Nanobody design against a lactococcin 972 family bacteriocin

The site on this target, a lactococcin 972 family bacteriocin from Bacillaceae, poses a problem of mixed chemistry. Its strands display aromatic rings alongside asparagines and an arginine, and its loops add small and polar residues. A binder has to cover the nonpolar surface without stranding the polar groups away from water or a partner.

Target sequence: MIKKLALGVVASSMLLGFGVGDLGGASKAEAAVPVEASISPKNVSRTGSSTSVTKTLSWGGGTGSSYHVYYNDGKYAAIDDRYSSYRTTNTSSYSISSSTTSKTWNDFLRVTGSKVATDSGTIKLSR

Starting binder, a 113-residue nanobody (VHH): QVQLQESGGGLVQPGGSLRLSCAASGTSSLSFAVGWYRQAPGKERELVASIFDEEFTNYAESVEGRFTISRDNVKNTLYLQMNSLKPEDTAMYYCRDLVENSWGQGTQVTVSS

Backbone model:
Amino acid sequence: MIKKLALGVVASSMLLGFGVGDLGGASKAEAAVPVEASISPKNVSRTGSSTSVTKTLSWGGGTGSSYHVYYNDGKYAAIDDRYSSYRTTNTSSYSISSSTTSKTWNDFLRVTGSKVATDSGTIKLSR
Amino acid sequence: QVQLQESGGGLVQPGGSLRLSCAASGTSSLSFAVGWYRQAPGKERELVASIFDEEFTNYAESVEGRFTISRDNVKNTLYLQMNSLKPEDTAMYYCRDLVENSWGQGTQVTVSS
């Protein structure tokens, strides 16, 4: 669900979701959306000696519109950039040697906007 | 800018253990993403282990189950516990801050009888 689709068109429902403070503080509380970070799909399992995996990295919220996005795919810092947008994709290749029956990598997303948010996932490759 | 210094390398017999340390000094701390790399003679530098936010780790296939990465944020130090060492583990080992893209000078590990 797109957070921006909850804009003023259906503002009454958004206000009820965020403005639970007193009436005097409603405008301040309604602006308080924490910075969020998400990896999708979070956990991937593949079979074979190698695979290519694409994940969508999403973020948003907080009081700013610029984000530092660090994504490590379990091997490399695949993304370490600033964004004014709210998502990107990353494609990484994974392989295991003939002596390995399975391996799992842990990927990691850290987004710094007005606050820090993180997410993590896995990539598993089995013969 | 973080400055990194490795220590703990040396000569060890096959099956032995070593603990590498990487101390961060200068004006800043180790970042949330740090790791160990190694380079054997005539080979490319390769990732050995990485750790994110003290929790999420990754290991090279060749060291899984034998090596353990950890960090101590109070001491601002990254560690690599290396057990069941093999001659194939002989390399120069480097600490790296993955966010700052900073490298240490390296510490030599030699595994031989």

Numbering runs sequentially along each chain and follows no antibody scheme. Every verdict on binding comes from a predicted interface, so structures and outcomes alike are computed rather than measured. Each round makes its substitutions in the incumbent, the best design so far, and is judged against it.

Round 1. Once F32L is made, the binder is predicted to grip the target far more loosely than the starting design does. The binder's Phe32, in CDR1, lies against target Tyr70, Phe108 and Arg110. With leucine the binder cannot be placed reliably, so there are no new contacts to read. A plausible inference is that a flat ring suits two aromatic neighbours and a guanidinium group better than a branched aliphatic chain does. The starting design remains the incumbent.

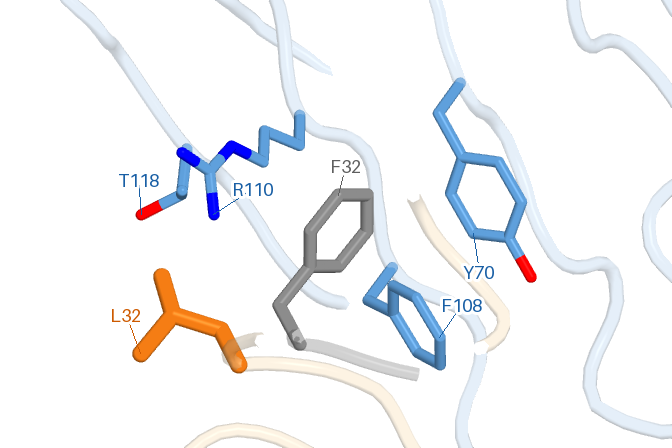
F32L is shown with the old side chain in gray, the new one in orange, and target Tyr70, Phe108, Arg110 and Thr118 in blue. In every panel, a dashed line is a polar contact in that particular model; a bond that most other predictions lack is treated as absent in the text.

Round 2. The variant with F32W and L98A is a worse predicted binder than the incumbent. Trp32 meets the same target residues as Phe32, while in CDR3 Ala98 gives up the leucine's glancing contact with target Tyr70, Asn72 and Ala77. Target Tyr70 also loses binder Ala33 and gains binder Phe52, which suggests some resettling around it. Either substitution could be responsible, and neither is kept.

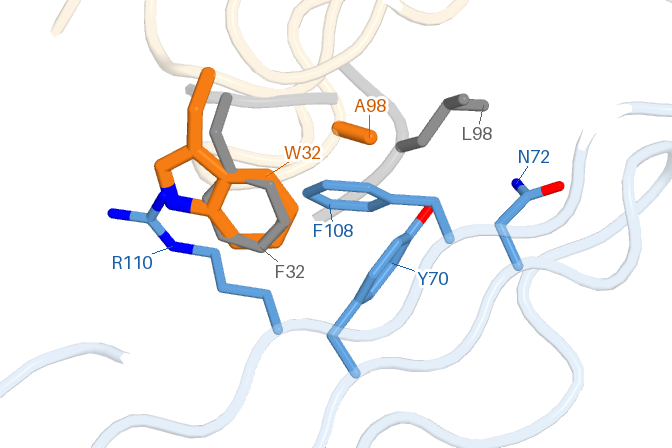
F32W and L98A are shown with target Tyr70, Asn72, Phe108 and Arg110.

Round 3. If D53E and E55S are made, binding is expected to improve. In CDR2, Glu53 rests on target Phe108 and forms a salt bridge with target Arg110, just as the aspartate does. Binder position 55 has no lasting contact in either form. The longer acid may reach the arginine more comfortably, or removing a nearby negative charge may help the loop, but the contacts do not separate these ideas. Both substitutions enter the incumbent.

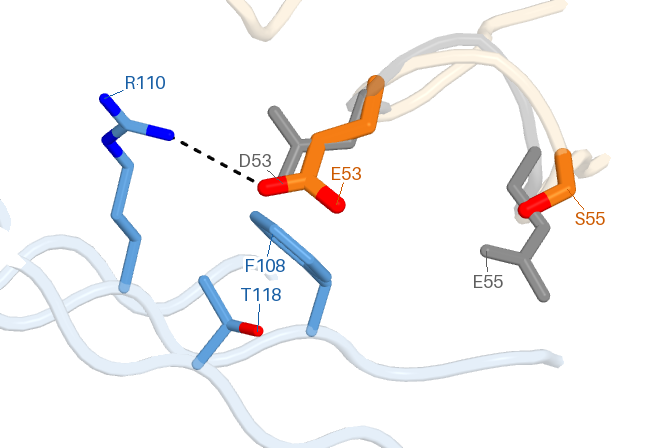
D53E and E55S are shown with target Phe108, Arg110 and Thr118.

Round 4. With T57L in place, predicted binding falls sharply. This CDR2 position makes a backbone hydrogen bond to target Asn106 with either side chain, so the contacts do not explain the loss. Threonine is β-branched and favors an extended backbone, and it may support the local shape in a way that leucine cannot. The binder keeps Thr57.

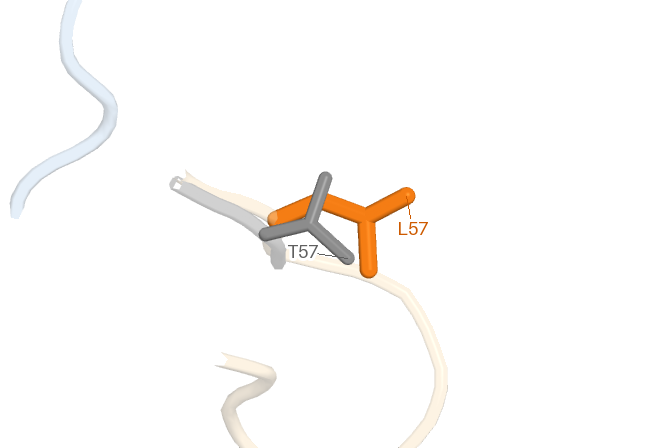
T57L is shown with no target residue close enough to be drawn.

Round 5. Once L98D is made, the modelled binder holds the target more tightly than the incumbent does. Leu98 in CDR3 only grazes target Tyr70 and Asn72, whereas Asp98 sits against Tyr70 and hydrogen-bonds to it. Binder Phe52 also reaches that tyrosine, and binder Arg96 meets target Ile2. A carboxylate is a good acceptor for a phenolic hydroxyl, so the new bond may contribute in this background, as may the other added contacts. L98D is carried forward.

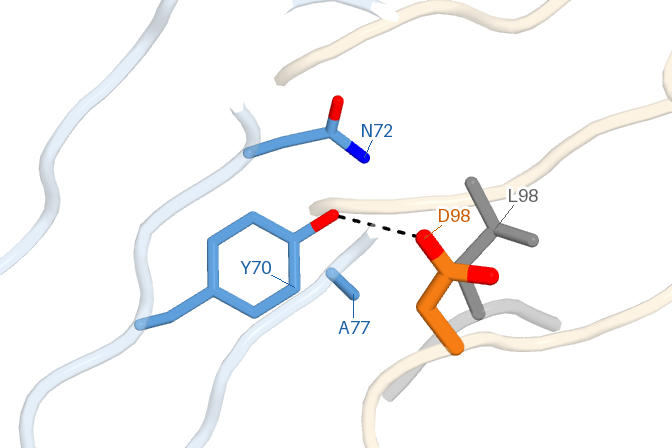
L98D is shown with target Tyr70, Asn72 and Ala77.

Round 6. The F32R variant is computed to be a far worse binder than the incumbent. Arg32 loses the ring's contacts with target Tyr70 and Phe108 and puts its positive charge beside target Arg110. Elsewhere, binder Asp98 gains a hydrogen bond to target Asn72 and binder Val99 meets target Tyr70, while binder Glu61 loses its packing against target Thr100. Lost aromatic packing, compounded by repulsion, probably outweighs the gains. The substitution is dropped.

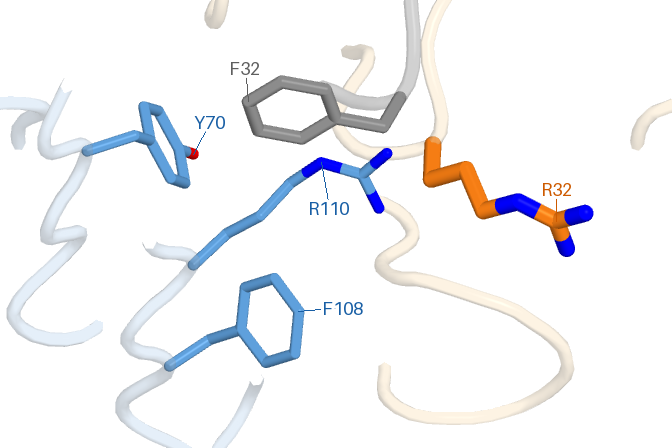
F32R is shown with target Tyr70, Phe108 and Arg110.

Round 7. If V34L is made, predicted binding is essentially untouched. Neither valine nor leucine at this CDR1 position keeps a contact with the target, so a conservative exchange plausibly has little to act on. The contact between binder Arg96 and target Ile2 disappears at no evident cost. The incumbent retains Val34.

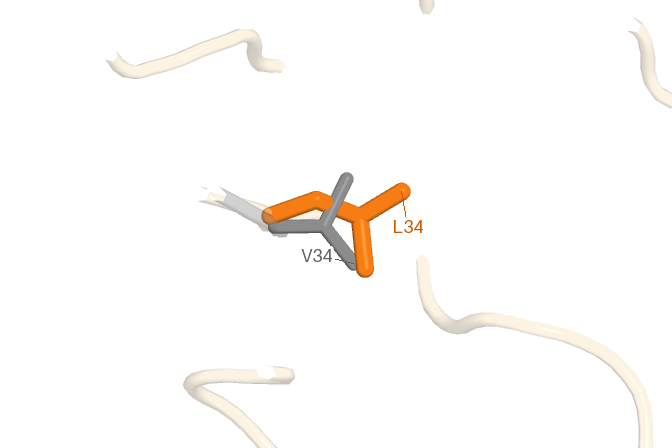
V34L is shown with no target residue near enough to appear.

Round 8. With F32S and F52Y in place, computed binding falls steeply. Binder Ser32 hydrogen-bonds to target Arg110 but no longer covers target Tyr70 and Phe108. In CDR2, Tyr52 stays against target Asn72 and Phe108 and adds a hydrogen bond to Asn72, but leaves Tyr70. Binder Ala33 and Val99 pick up target Phe108 and Arg110 respectively, yet binder Glu53 loses its salt bridge and binder Phe56 parts from target Phe108 and Ser120. The new hydrogen bonds seem a poor exchange for what is lost, though the blame cannot be divided between the substitutions. Both are discarded.

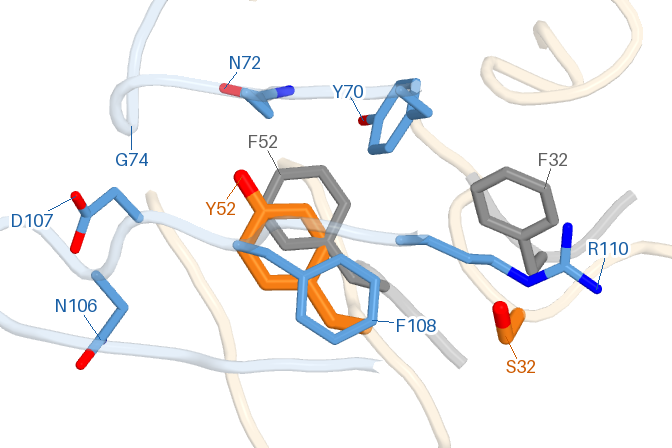
F32S and F52Y are shown with target residues including Tyr70, Asn72, Phe108 and Arg110.

Round 9. Once N101K is made, the binder is expected to grip the target about as tightly as the incumbent does. Asn101 in CDR3 has no settled partner on the target, whereas Lys101 forms a salt bridge with target Asp80. Binder Arg96 again loses target Ile2. An ion pair at the edge of a site may repay little more than the cost of shedding water and ordering a flexible side chain. The incumbent is unchanged.

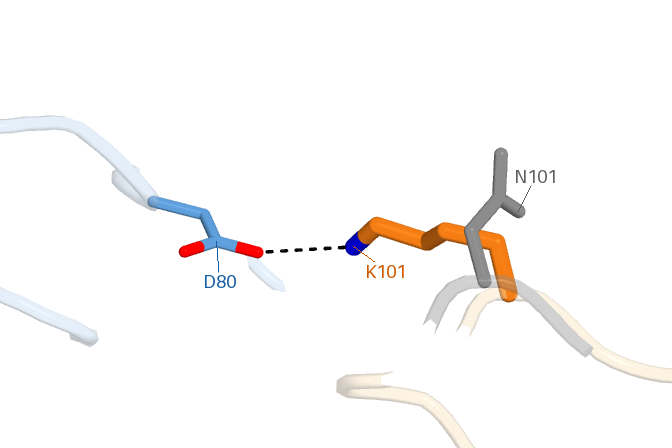
N101K is shown with target Asp80.

Round 10. The D98N variant is a far worse predicted binder than the incumbent. Asn98 is nearly the same size as the aspartate, but it loses the hydrogen bond and only brushes target Tyr70. Binder Phe32 and Glu53 both come away from target Phe108, and binder Phe52 trades target Asn72 for Arg110 and Thr118. The size of the loss may reflect this wider rearrangement more than the missing bond itself. Asp98 stays.

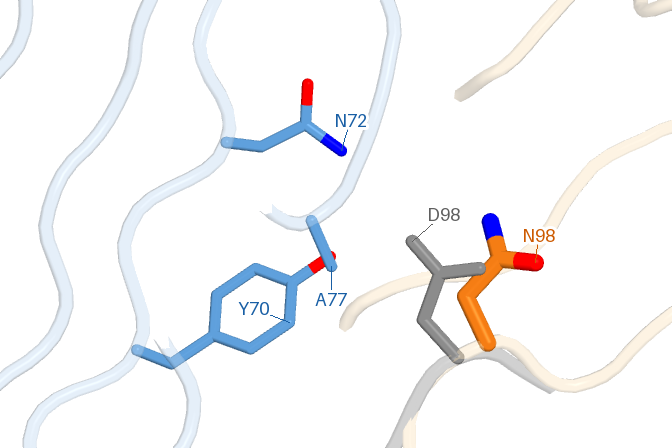
D98N is shown with target Tyr70, Asn72 and Ala77.

Round 11. If F32W and E53D are made, binding is predicted to be severely compromised. Binder Trp32 keeps target Arg110 but loses Tyr70 and Phe108, while binder Asp53 preserves both the salt bridge and the contact with Phe108. The contacts point toward an indole too bulky for the spot, and tryptophan is also part of the losing pair in round 2. Neither round isolates it, however, and the shorter acid may share the cost. Neither substitution is adopted.

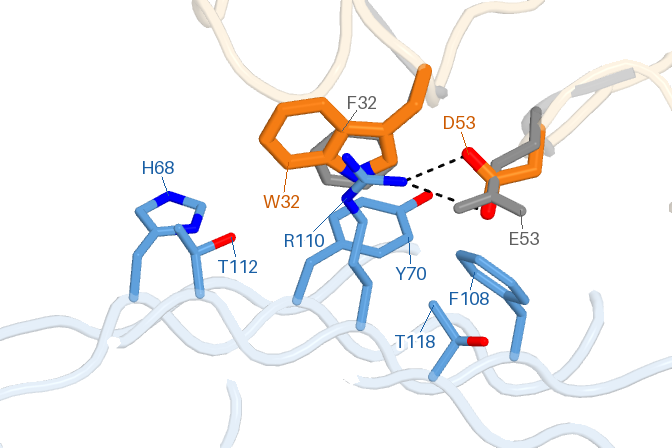
F32W and E53D are shown with target residues including Tyr70, Phe108 and Arg110.

Round 12. With D98V in place, modelled binding falls. The valine side chain cannot hydrogen-bond and makes only faint contact with target Leu5, Tyr70 and Ala77. The binder also shifts on the target, and its Arg96 leaves target Ile2. Valine appears to give up the polar interaction without supplying useful packing in return, and it is not kept.

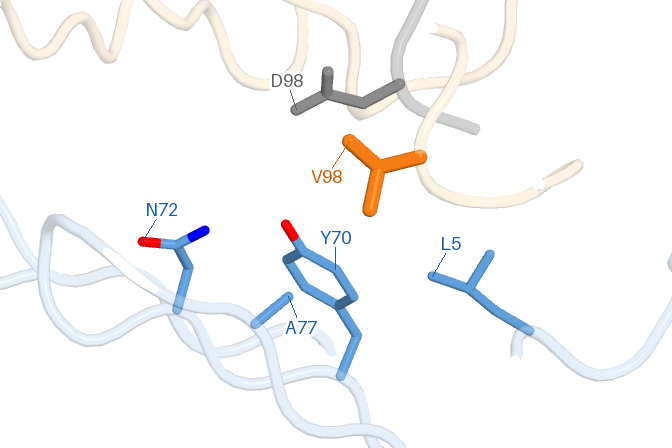
D98V is shown with target Leu5, Tyr70, Asn72 and Ala77.

Round 13. Once F56I is made, the binder is predicted to grip the target more tightly than the incumbent does. Phe56 in CDR2 touches target Phe108 and Ser120, and Ile56 keeps only Phe108, so the contacts alone do not explain the gain. A compact, β-branched side chain may fit that ring more easily or better suit the local backbone. F56I joins the incumbent.

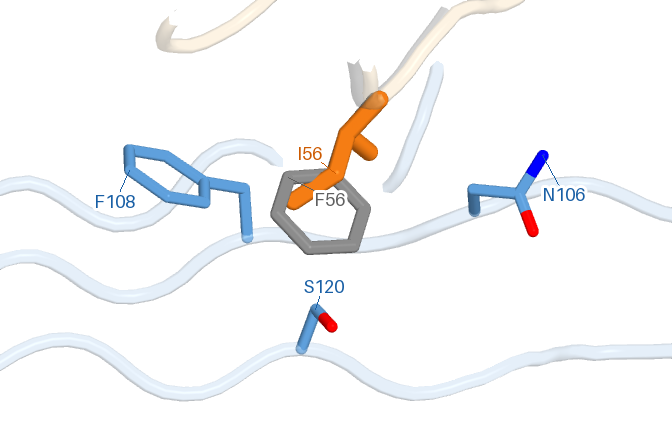
F56I is shown with target Asn106, Phe108 and Ser120.

Round 14. The N58T variant is modelled as a worse binder than the incumbent. Asn58 in CDR2 lies against target Gly74 and Asn106 and hydrogen-bonds to the backbone of Asn106. Thr58 loses that residue and bonds to the backbone of Gly74 instead, while binder Ile56 slips from target Phe108 to Ser120. The longer amide seems to span two parts of the target that threonine cannot reach together. Asn58 is retained.

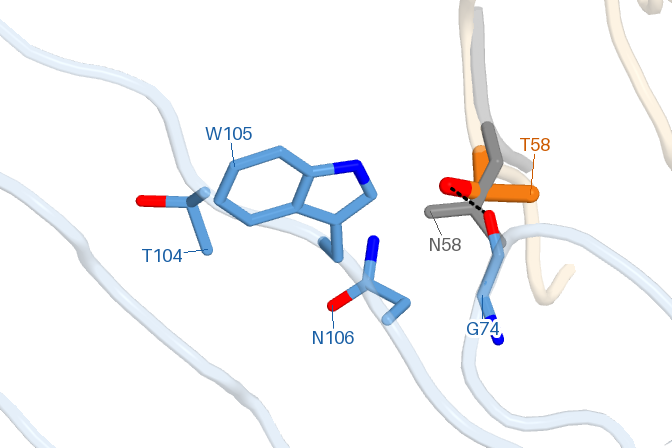
N58T is shown with target Gly74, Thr104, Trp105 and Asn106.

Round 15. If D98L is made, binding is expected to stay about the same. Restoring leucine removes the hydrogen bond to target Tyr70 and leaves only light contact with target Tyr70 and Asn72. The opposite exchange helps in round 5, and the contacts do not resolve the difference. The binder now carries Ile56, so the value of aspartate may depend on its background, or the predictions may simply vary. Either way, the hydrogen bond does not look indispensable. The incumbent keeps Asp98.

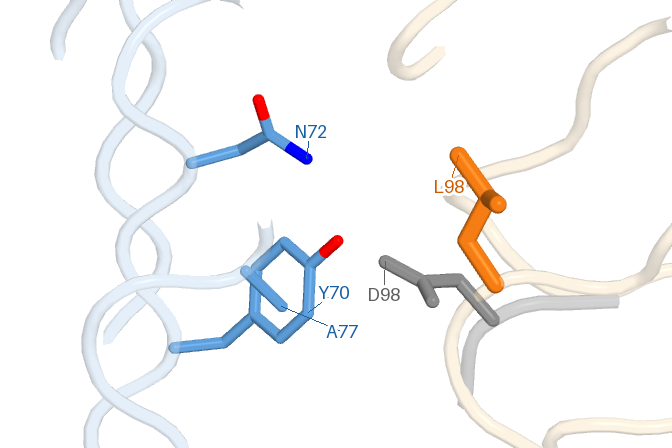
D98L is shown with target Tyr70, Asn72 and Ala77.

Round 16. With F52W and T57D in place, predicted binding falls. Binder Trp52 keeps target Asn72 and Phe108, spreads onto Tyr70, Asn106 and Asp107, and hydrogen-bonds to Tyr70. Binder Asp57 preserves the backbone bond to target Asn106, and binder Asn58 gains target Trp105. These broader contacts do not account for the decline. The indole may crowd the site, or losing threonine may be costly, as round 4 suggests. Neither substitution is carried forward.

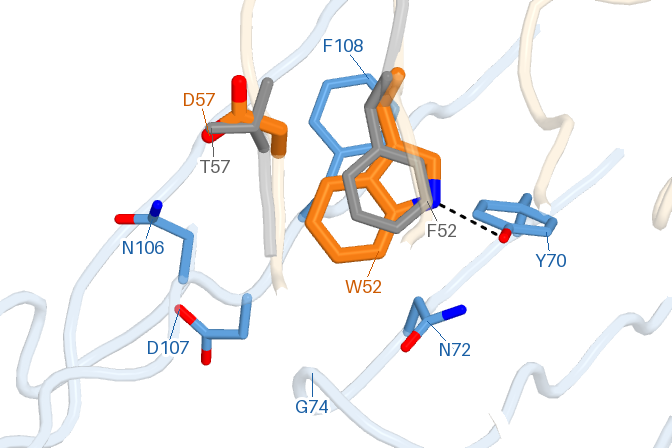
F52W and T57D are shown with target Tyr70, Asn72, Gly74, Asn106, Asp107 and Phe108.

The best design overall is the incumbent from round 13, which carries D53E, E55S, F56I and L98D. Its interface is modelled with confidence, and it is predicted to bind far better than the starting design.

Final sequence: QVQLQESGGGLVQPGGSLRLSCAASGTSSLSFAVGWYRQAPGKERELVASIFEESITNYAESVEGRFTISRDNVKNTLYLQMNSLKPEDTAMYYCRDDVENSWGQGTQVTVSS

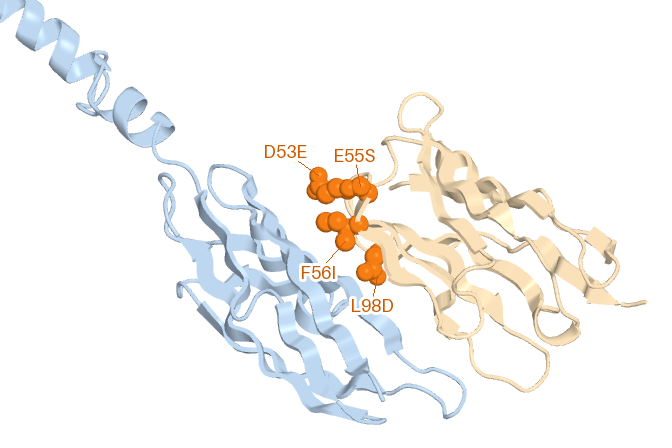
The whole final complex is shown with the target in pale blue, the binder in pale orange, and the side chains that differ from the start as orange spheres.

The predictions favor a binder that covers target Tyr70, Phe108 and Arg110 together. Phenylalanine at binder position 32 does this, and every variant that replaces it fares worse: leucine and arginine alone, serine and tryptophan in pairs. In CDR2, the favored arrangement has Phe52 and the compact hydrophobic Ile56 against target Phe108, with an acid at 53 paired to target Arg110. Glutamate there gives a predicted gain together with Ser55, and the two are never tested apart as additions.

Along the target strand bearing Asn106, the predictions favor threonine at binder position 57 and the amide of Asn58. At binder position 98 they favor aspartate facing target Tyr70, although leucine matches it in the final background. Binder Tyr59, Glu61 and Glu64 add polar contacts with target Ser97, Thr100 and Lys103, but their importance is untested.

The changes to avoid, on these predictions, are a positive charge or loss of the ring at binder position 32, leucine at 57, threonine at 58, and asparagine or valine at 98. Larger rings at 32 or 52 appear only in losing pairs. An added hydrogen bond or salt bridge does not by itself ensure better predicted binding, so each should be weighed against the packing it disturbs.